Q: What are the two sequences?

A: The target is a DUF2199 domain-containing protein from Pseudomonadota, possibly just one domain of it: METNTGSVLDDPRWHTFNSQGFDCSCGERHVGLFAIHLHHPLGWQGGDDYAADTDLTLDGNFLSSNYCVLDGKFFALRARLPIQMRGAAPKSFMFTVWSSLDRMDFEAFTRDYREGTLNKNNKVRARLVNRVGGFPDSFNLMGTAFQDLDGGPPLLLVHGVQAGVNNEHPMIAEQRNGIGVDRMLELFAAYGHEMRVPVANSN

The starting binder is a nanobody, numbered sequentially rather than by an antibody scheme: QVQLQESGGGLVQPGGSLRLSCAASGDISSFYLAGWYRQSPGKQRELVATIFYNGFTLHVYSVKGRFTISRENAKNAWYLQMNSLKPEDTGVYYCHAQDDDGVQSWGQGTQVTVSS

In silico complex, binder last:
């Protein structure tokens, strides 16, 4: 069953998830939403170890929890990708992903974070540089990155100008319109979190 | 919108080579990136390789070391050299481009079949 316009507040599973939680195939019980973290951009070939952000260099390959440089020519930063839970603002299913910026924008963003000169009006063109599970290939999907005044990773809003194509990428529509409980469960399952959803029992 | 046309597909034995070409109907100097995707039967279209305006190339792990993307701006074309081909490389290969504004262009596809 699919609810294209329905609020999650009308789905009893939403209330159960946020109160009693669901048992998960990962071995934990989850109460409420948690973020799914993508650890590096597509194209990173090194291991999972992060350098310190303060060691950022632009001339070769670099990976920290917030910054990535490939061959001194490709610059990406960690970003938040919220997908609204329909009707339950501000609750969002959250990915942390990687977004590529032109070198000048990357340098400006990292300077602003380093110096504490963040500005919510600073926004730049960015491209999502992950294949996000639960979606068709999202690599190079165009978006806009906004600085987060609290010093967290920038917000990424995906969009596309698609001359000559008939279909919008589902991530764009889902970020704009929100998702329901069934879709939330699919996205968690794509990352190894298959939830056991209790069957409603009138007894 | 720039039109894209693939060529160079065909049938090849495992271990063999093919070179795919994408010809654009206009100047490709405005492309932020150009690339190749492939689609196997029953699967979603997936990225294979991308070349960016500044010469940076990115190949997905499954083809790294075997495939090489390149471009010739003077000919309004880019290429995929495919070596050491495997049966799992079988599929329809699409050329793709994206300009600075995020506008995408796609080719019609060329079949690559790797089988003995």
């Amino acid at each position: 069953m699919e609810t294209n316009t329905g609020s999650v507040l009308d789905d009893p599973r939403w209330h159960t998830f946020n109160s009693q939680g669901f048992d998960c195939s990962c071995g934990e019980r989850h109460v409420g939403l948690f973020a799914i973290h993508l650890h590096h951009p597509l194209g990173w070939q090194g291991g999972d170890d992060y350098a310190a952000d303060t060691d950022l260099t632009l001339d070769g390959n670099f990976l920290s929890s917030n910054y990535c440089v490939l061959d001194g020519k490709f610059f990406a930063l960690r970003a938040r990708l919220p997908i609204q839970m329909r009707g339950a603002a501000p609750k969002s299913f959250m990915f942390t992903v990687w977004s590529s910026l032109d070198r000048m924008d990357f340098e400006a963003f990292t300077r602003d974070y380093r110096e504490g000169t963040l500005n919510k009006n600073n926004k730049v063109r960015a491209r999502l540089v992950n294949r996000v599970g639960g979606f068709p290939d999202s690599f190079n999907l165009m978006g806009t990155a906004f600085q987060d005044l609290d010093g967290g990773p920038p917000l990424l809003l995906v969009h596309g100008v698609q001359a000559g194509v008939n279909n919008e990428h589902p991530m764009i529509a889902e970020q704009r319109n929100g998702i329901g409980v069934d879709r939330m469960l699919e996205l968690f399952a794509a990352y190894g979190h298959e939830m056991r959803v209790p069957v409603a029992n009138s007894n | 919108q720039v039109q894209l046309q693939e060529s160079g597909g065909g049938l090849v034995q495992p271990g063999g080579s093919l070179r795919l070409s994408c010809a654009a109907s206009g100047d490709i100097s405005s492309f932020y990136l150009a690339g190749w995707y492939r689609q196997s039967p029953g699967k979603q279209r997936e990225l294979v390789a991308t070349i960016f305006y500044n010469g940076f190339t990115l190949h997905v792990y499954s083809v790294k070391g075997r495939f090489t993307i390149s471009r010739e701006n003077a000919k309004n074309a880019w290429y995929l050299q495919m070596n050491s081909l495997k049966p799992e490389d079988t599929g329809v290969y699409y050329c793709h481009a994206q300009d600075d504004d995020g506008v995408q262009s796609w080719g019609q596809g060329t079949q690559v079949t790797v089988s003995s």

All structures and outcomes here are computed predictions, not experimental measurements.

Q: Where does the nanobody sit?

A: Its CDR2 covers the target's L70, K73 and F74, on strands, and reaches loop residues L42, G43 and F139. CDR1 and CDR3 meet the target's R125, R127 and N140, while the framework touches its Q45, D137 and F139. This design is the initial reference, the running best against which each mutant is compared.

Q: What does N54Y+F56I do in the binder's CDR2?

A: It comes out far behind in the prediction. In the reference, N54 hydrogen-bonds to the backbone of the target's K73, and F56 lies against its L70, D71, K73 and F74. The mutant has no reliable pose, and either edit could be responsible.

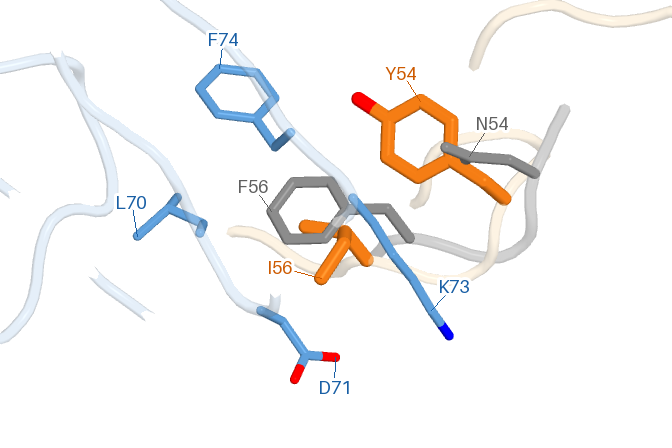
N54Y+F56I by the target's L70, D71, K73 and F74, with old side chains gray, new ones orange and target residues blue. Only one of the repeated predictions is pictured each time, with dashes for its possible hydrogen bonds; the text counts only contacts that most of the models share.

Q: And V103Y, in CDR3?

A: The prediction puts it about level, so the reference stays. Valine only grazes the target's V161 and A163, whereas tyrosine rests against V161. Elsewhere, binder Y37 gains contact with target D137, but binder Y32 loses its hydrogen bond to target D102, perhaps offsetting the gains.

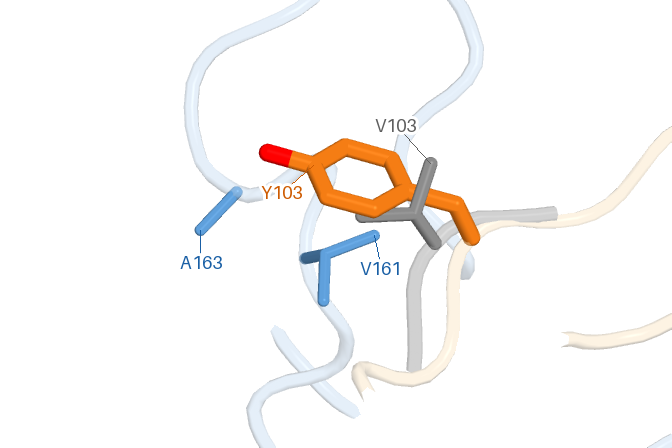
V103Y beside the target's V161 and A163.

Q: What about G102L+V103L in the same loop?

A: This pair comes out behind. Leucine 102 reaches the target's M142, which glycine only brushes, but leucine 103 finds no steady partner, and binder D101 loses its salt bridge to target R125. Replacing a flexible glycine may reshape the loop, though the edits can't be separated.

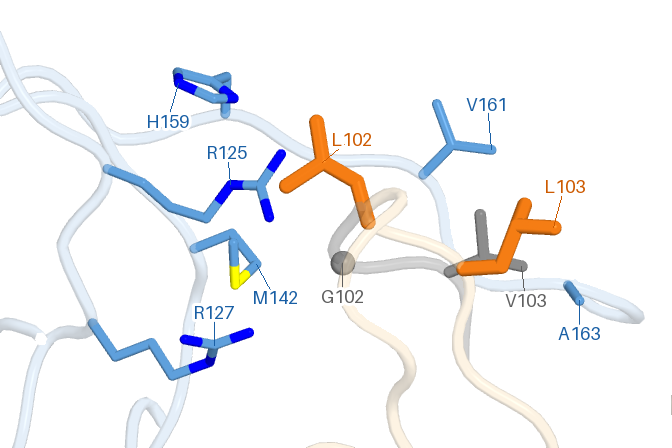
G102L+V103L near the target's R125, R127, M142 and V161.

Q: How does L58S fare in CDR2?

A: Far behind in the prediction. Leucine sits against the target's L42, G43 and F139, and with serine the binder has no dependable placement. A small polar side chain probably leaves this greasy patch uncovered.

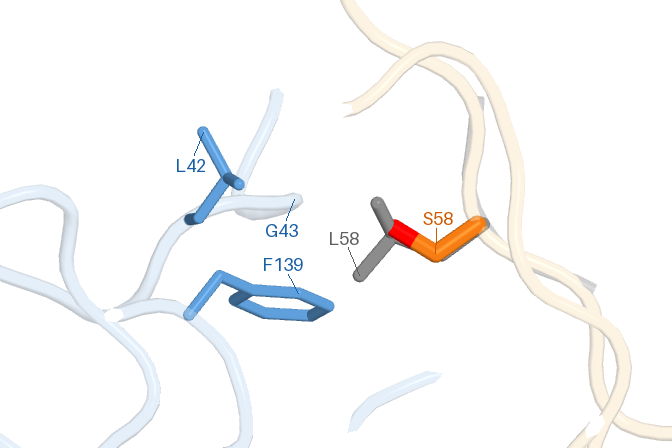
L58S laid onto the reference pose, by the target's L42, G43 and F139.

Q: What happens with Y32W+F56L?

A: The mutant lands far behind, without a trustworthy pose. In CDR1, the original Y32 hydrogen-bonds to the target's D102 and leans on its R127. Tryptophan adds bulk there while leucine removes the ring at 56, so the cause is ambiguous.

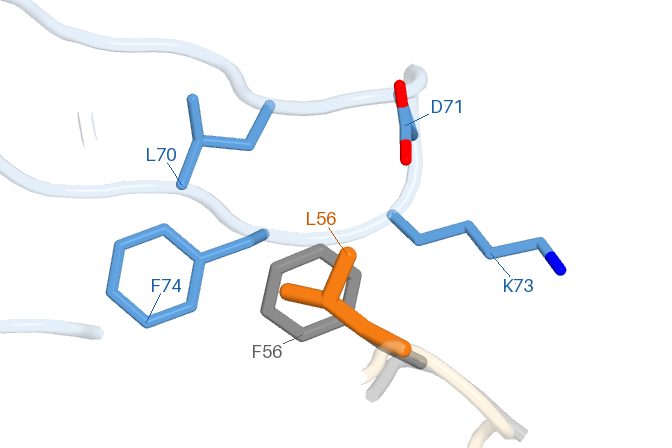
F56L by the target's L70, D71, K73 and F74.

Q: And Y32H+V103Y+Q104E?

A: It comes out ahead in the prediction and becomes the reference. Histidine still leans on the target's R127 and now hydrogen-bonds to it instead of D102. Y103 rests on target V161, and the backbone of E104 bonds to target Q162, which glutamine only skims. Binder framework residues E46 and L47 also engage target R131, and binder N54 adds a backbone bond to target K73. V103Y alone makes no clear difference, so the gain seems to need at least one of the other edits.

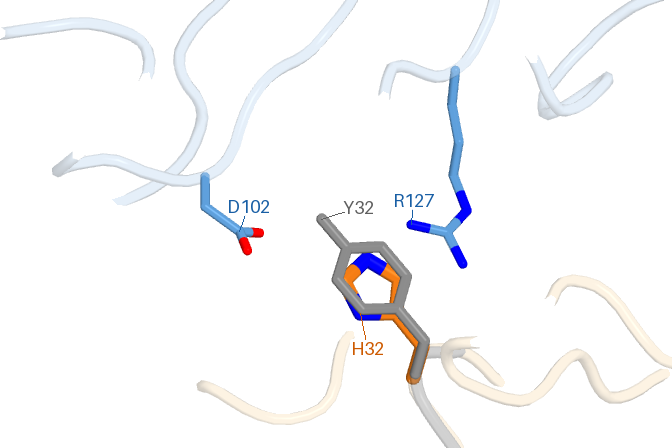
Y32H beside the target's D102 and R127.

Q: What does N54Q do in CDR2?

A: It falls far behind, with no convincing pose. Asparagine nestles against the target's K73, bonding through both side chain and backbone. Glutamine offers the same amide one carbon farther out, which suggests that reach matters in this tight spot.

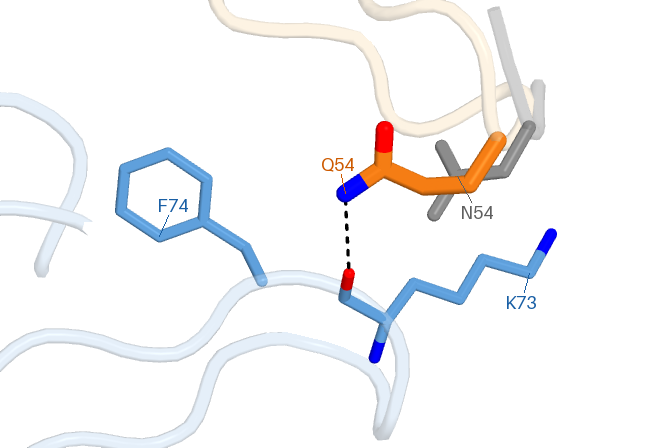
N54Q next to the target's K73 and F74.

Q: How about H32Q in CDR1?

A: The prediction places it far behind. Glutamine still touches the target's R127 but loses histidine's hydrogen bond. More distant contacts go too, including binder E46 with target R131 and binder V60 with target L42. A ring like histidine's or tyrosine's may brace against the flat end of the arginine better than a flexible chain does.

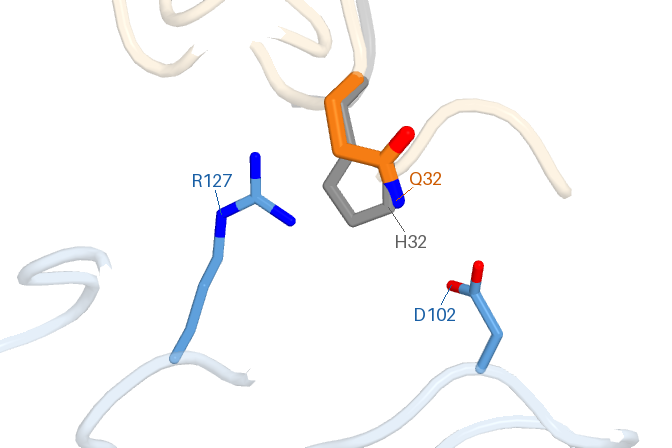
H32Q near the target's D102 and R127.

Q: What comes of F56R?

A: It comes out far behind and yields no reliable pose. Arginine would put a positive charge where phenylalanine meets the target's hydrophobic L70 and F74, next to its positive K73. That is probably a poor match, even with target D71 nearby.

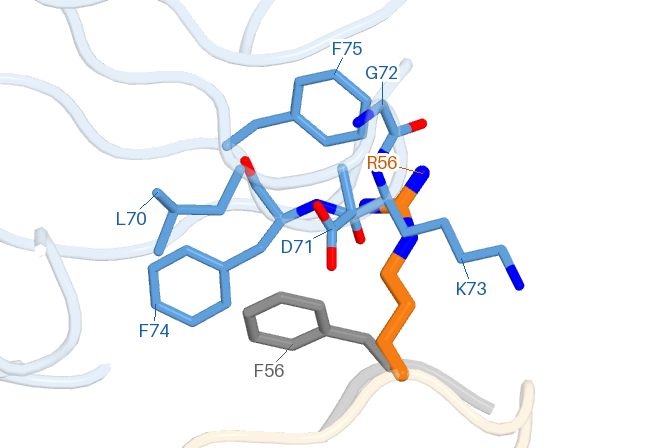
F56R laid onto the reference pose, by the target's L70, D71, K73 and F74.

Q: And F56I by itself?

A: This too is far behind in the prediction, with its placement uncertain. Isoleucine is hydrophobic, so greasiness alone seems insufficient. The flat ring likely spans the target's L70, K73 and F74 in a way that a short, branched side chain cannot.

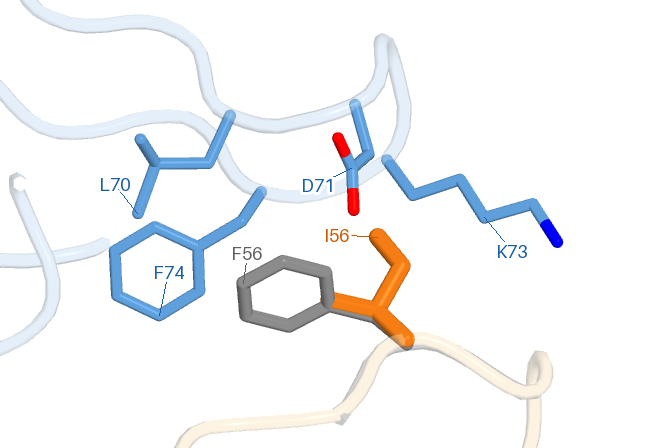
F56I laid onto the reference pose, by the target's L70, D71, K73 and F74.

Q: What about A34Q+D99T, in CDR1 and CDR3?

A: The pair comes out ahead, and both edits join the reference. Position 34 has no steady target contact before or after, and threonine 99 keeps aspartate's backbone hydrogen bond to the target's R127. Binder N54 even loses the bond from its backbone to target K73. The contacts don't explain this gain.

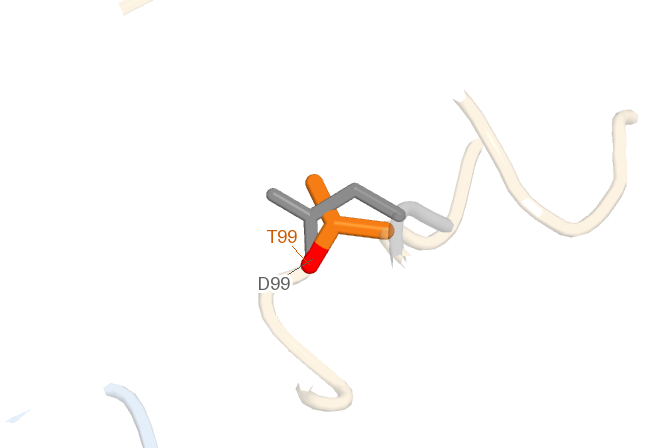
D99T, with no target residue close enough to be drawn.

Q: How does F52W fare in CDR2?

A: It moves ahead in the prediction and is carried forward. Both rings lie against the target's F74, but tryptophan's broader face may cover it more fully. Binder N54 regains its backbone bond to target K73, while binder F56 loses touch with target D71.

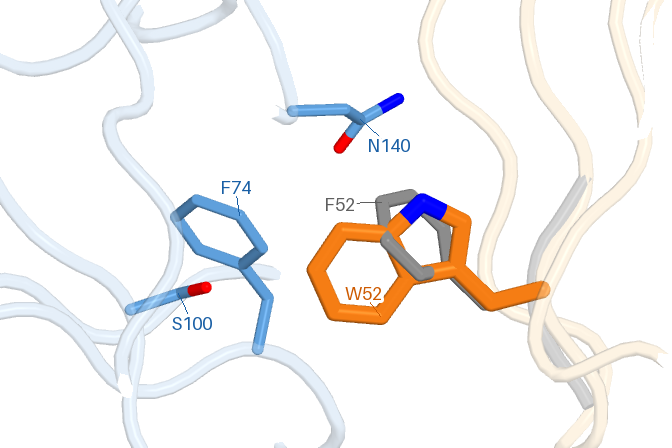
F52W among the target's F74, S100 and N140.

Q: What does L33Q+T50K do?

A: It ends up far behind, lacking a dependable pose. In the reference, L33 of CDR1 rests on the target's N140, and T50 of CDR2 just brushes its F139 and N140. Losing the leucine or crowding in a charged lysine could each be the cause.

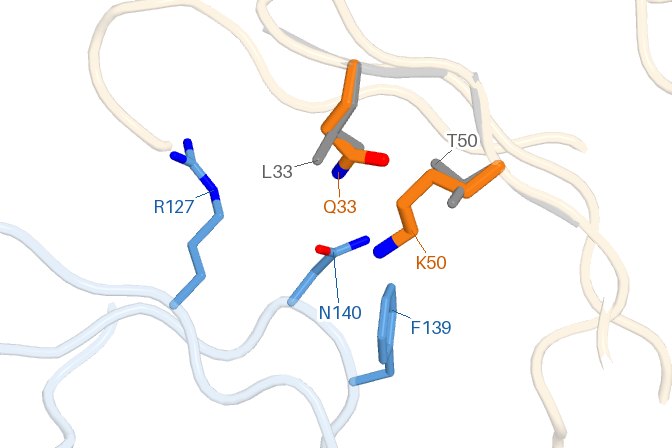
L33Q+T50K laid onto the reference pose, near the target's R127, F139 and N140.

Q: And L33I+D100Q+Y103F?

A: It comes out about even, leaving the reference unchanged. Isoleucine keeps the contact with the target's N140 and adds R127. Glutamine gives up aspartate's salt bridge to target R125 but keeps the backbone bonds to R125 and R127. Phenylalanine lies against target Q162 instead of V161, and binder H32 loses its bond to target R127. The salt bridge looks dispensable, at least in this combination.

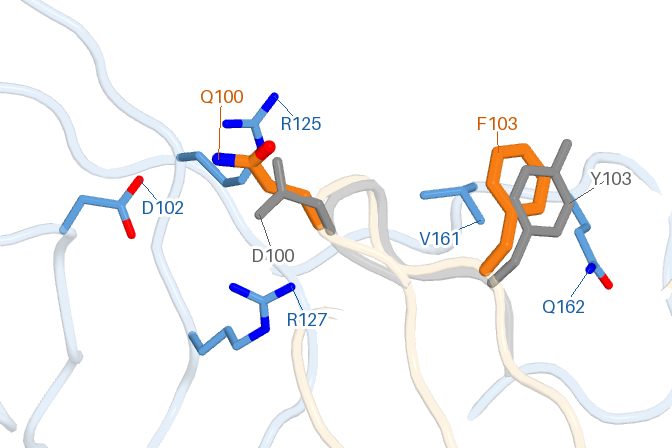
D100Q+Y103F near the target's R125, R127, V161 and Q162.

Q: What happens with G55T in CDR2?

A: The prediction leaves it far behind, with no settled pose. Glycine hardly meets the target's K73, so lost contact explains little. It may instead allow a backbone turn, difficult for threonine, that positions the binder's N54 and F56.

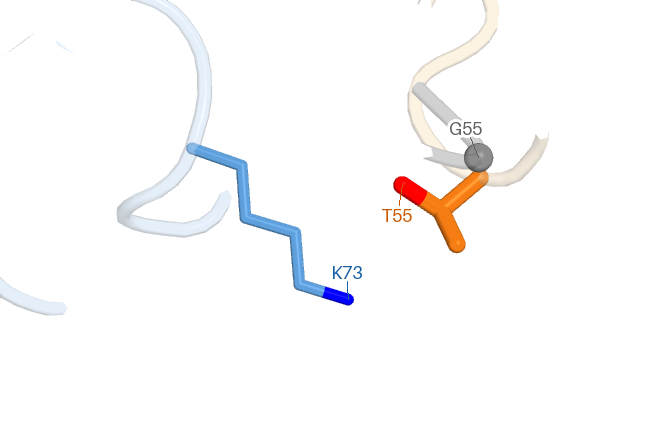
G55T beside the target's K73.

Q: What about Q98R+T99V+G102S in CDR3?

A: That mutant comes out far behind. Glutamine 98 hydrogen-bonds to the target's R127, whereas arginine brings a like charge close to it, though it keeps the bond to target N140's backbone and reaches M142 and V161. Valine 99 loses the backbone bond to target R127, and serine 102 stays marginal. Binder H32 also lets go of target R127, and binder D100 loses its salt bridge. Repulsion is a plausible cause, but no edit is isolated.

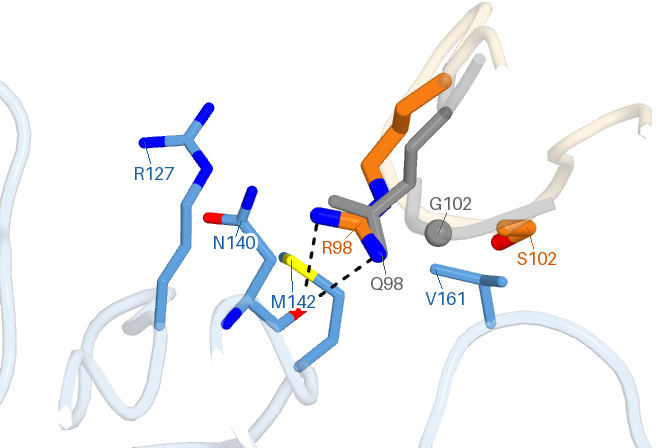
Q98R+G102S near the target's R127, N140, M142 and V161.

Q: And F56L+G102K?

A: It trails far behind in the prediction, with no credible pose. Leucine removes the ring from the target's L70, K73 and F74, and lysine adds bulk and charge where glycine skims its M142 and V161. This fits the other replacements of F56, though the lysine may contribute.

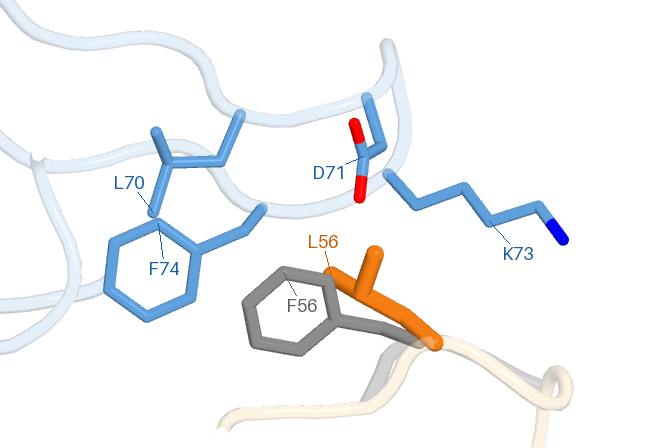
F56L laid onto the reference pose, by the target's L70, D71, K73 and F74.

Q: How does Q98S fare?

A: It comes out roughly level and is not kept. Like glutamine, serine hydrogen-bonds to the target's R127 and N140. Binder T50 gains contact with target F139, while binder H32 loses its bond to target R127. A smaller neutral, polar residue apparently serves here too.

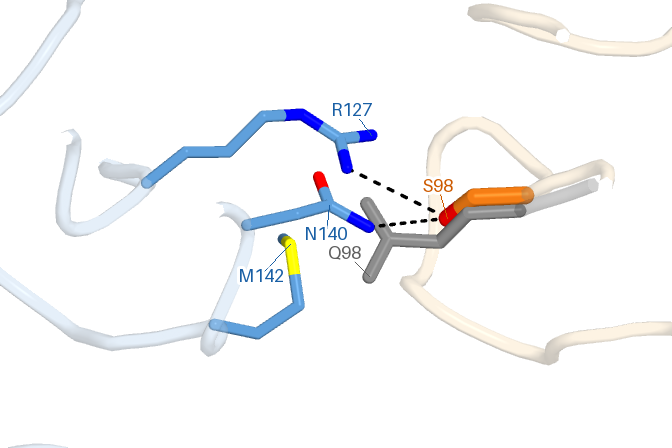
Q98S near the target's R127, N140 and M142.

Q: Which design is best overall?

A: The one carrying Y32H+A34Q+F52W+D99T+V103Y+Q104E, which comes out far ahead of the start with a confidently predicted interface: QVQLQESGGGLVQPGGSLRLSCAASGDISSFHLQGWYRQSPGKQRELVATIWYNGFTLHVYSVKGRFTISRENAKNAWYLQMNSLKPEDTGVYYCHAQTDDGYESWGQGTQVTVSS

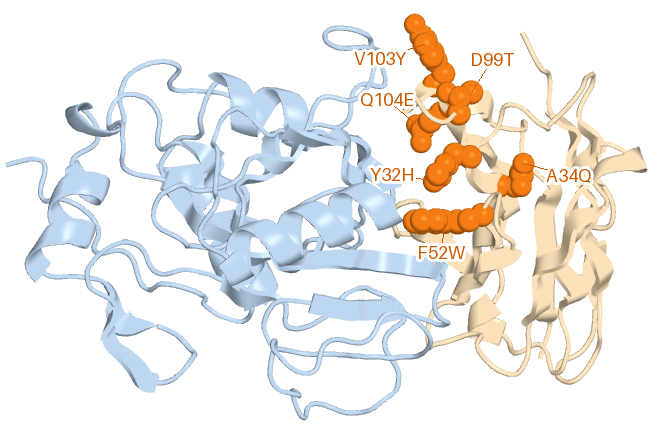
The whole final complex, with the target pale blue, the binder pale orange and side chains that differ from the start as orange spheres.

Q: What does this target want from a binder?

A: The predictions favor a closely fitted CDR2: tryptophan at 52 against the target's F74, asparagine at 54 bonding to its K73, glycine at 55, phenylalanine at 56 over its L70 and F74, and leucine at 58 on its L42 and F139.

Around the target's R125, R127 and N140, they favor histidine at binder position 32, leucine or isoleucine at 33, a neutral hydrogen-bonding side chain at 98, and backbone bonds from 99 and 100. An aromatic residue at 103 lies by target V161 or Q162, and the binder's E46 and L47 hold target R131 and D137.

They argue against removing the ring at 56, lengthening 54, replacing the glycine at 55, making 58 small and polar, or putting glutamine at 32. Less certainly, since those edits come in combinations, avoid replacing G102 or placing positive charge near the target's R127.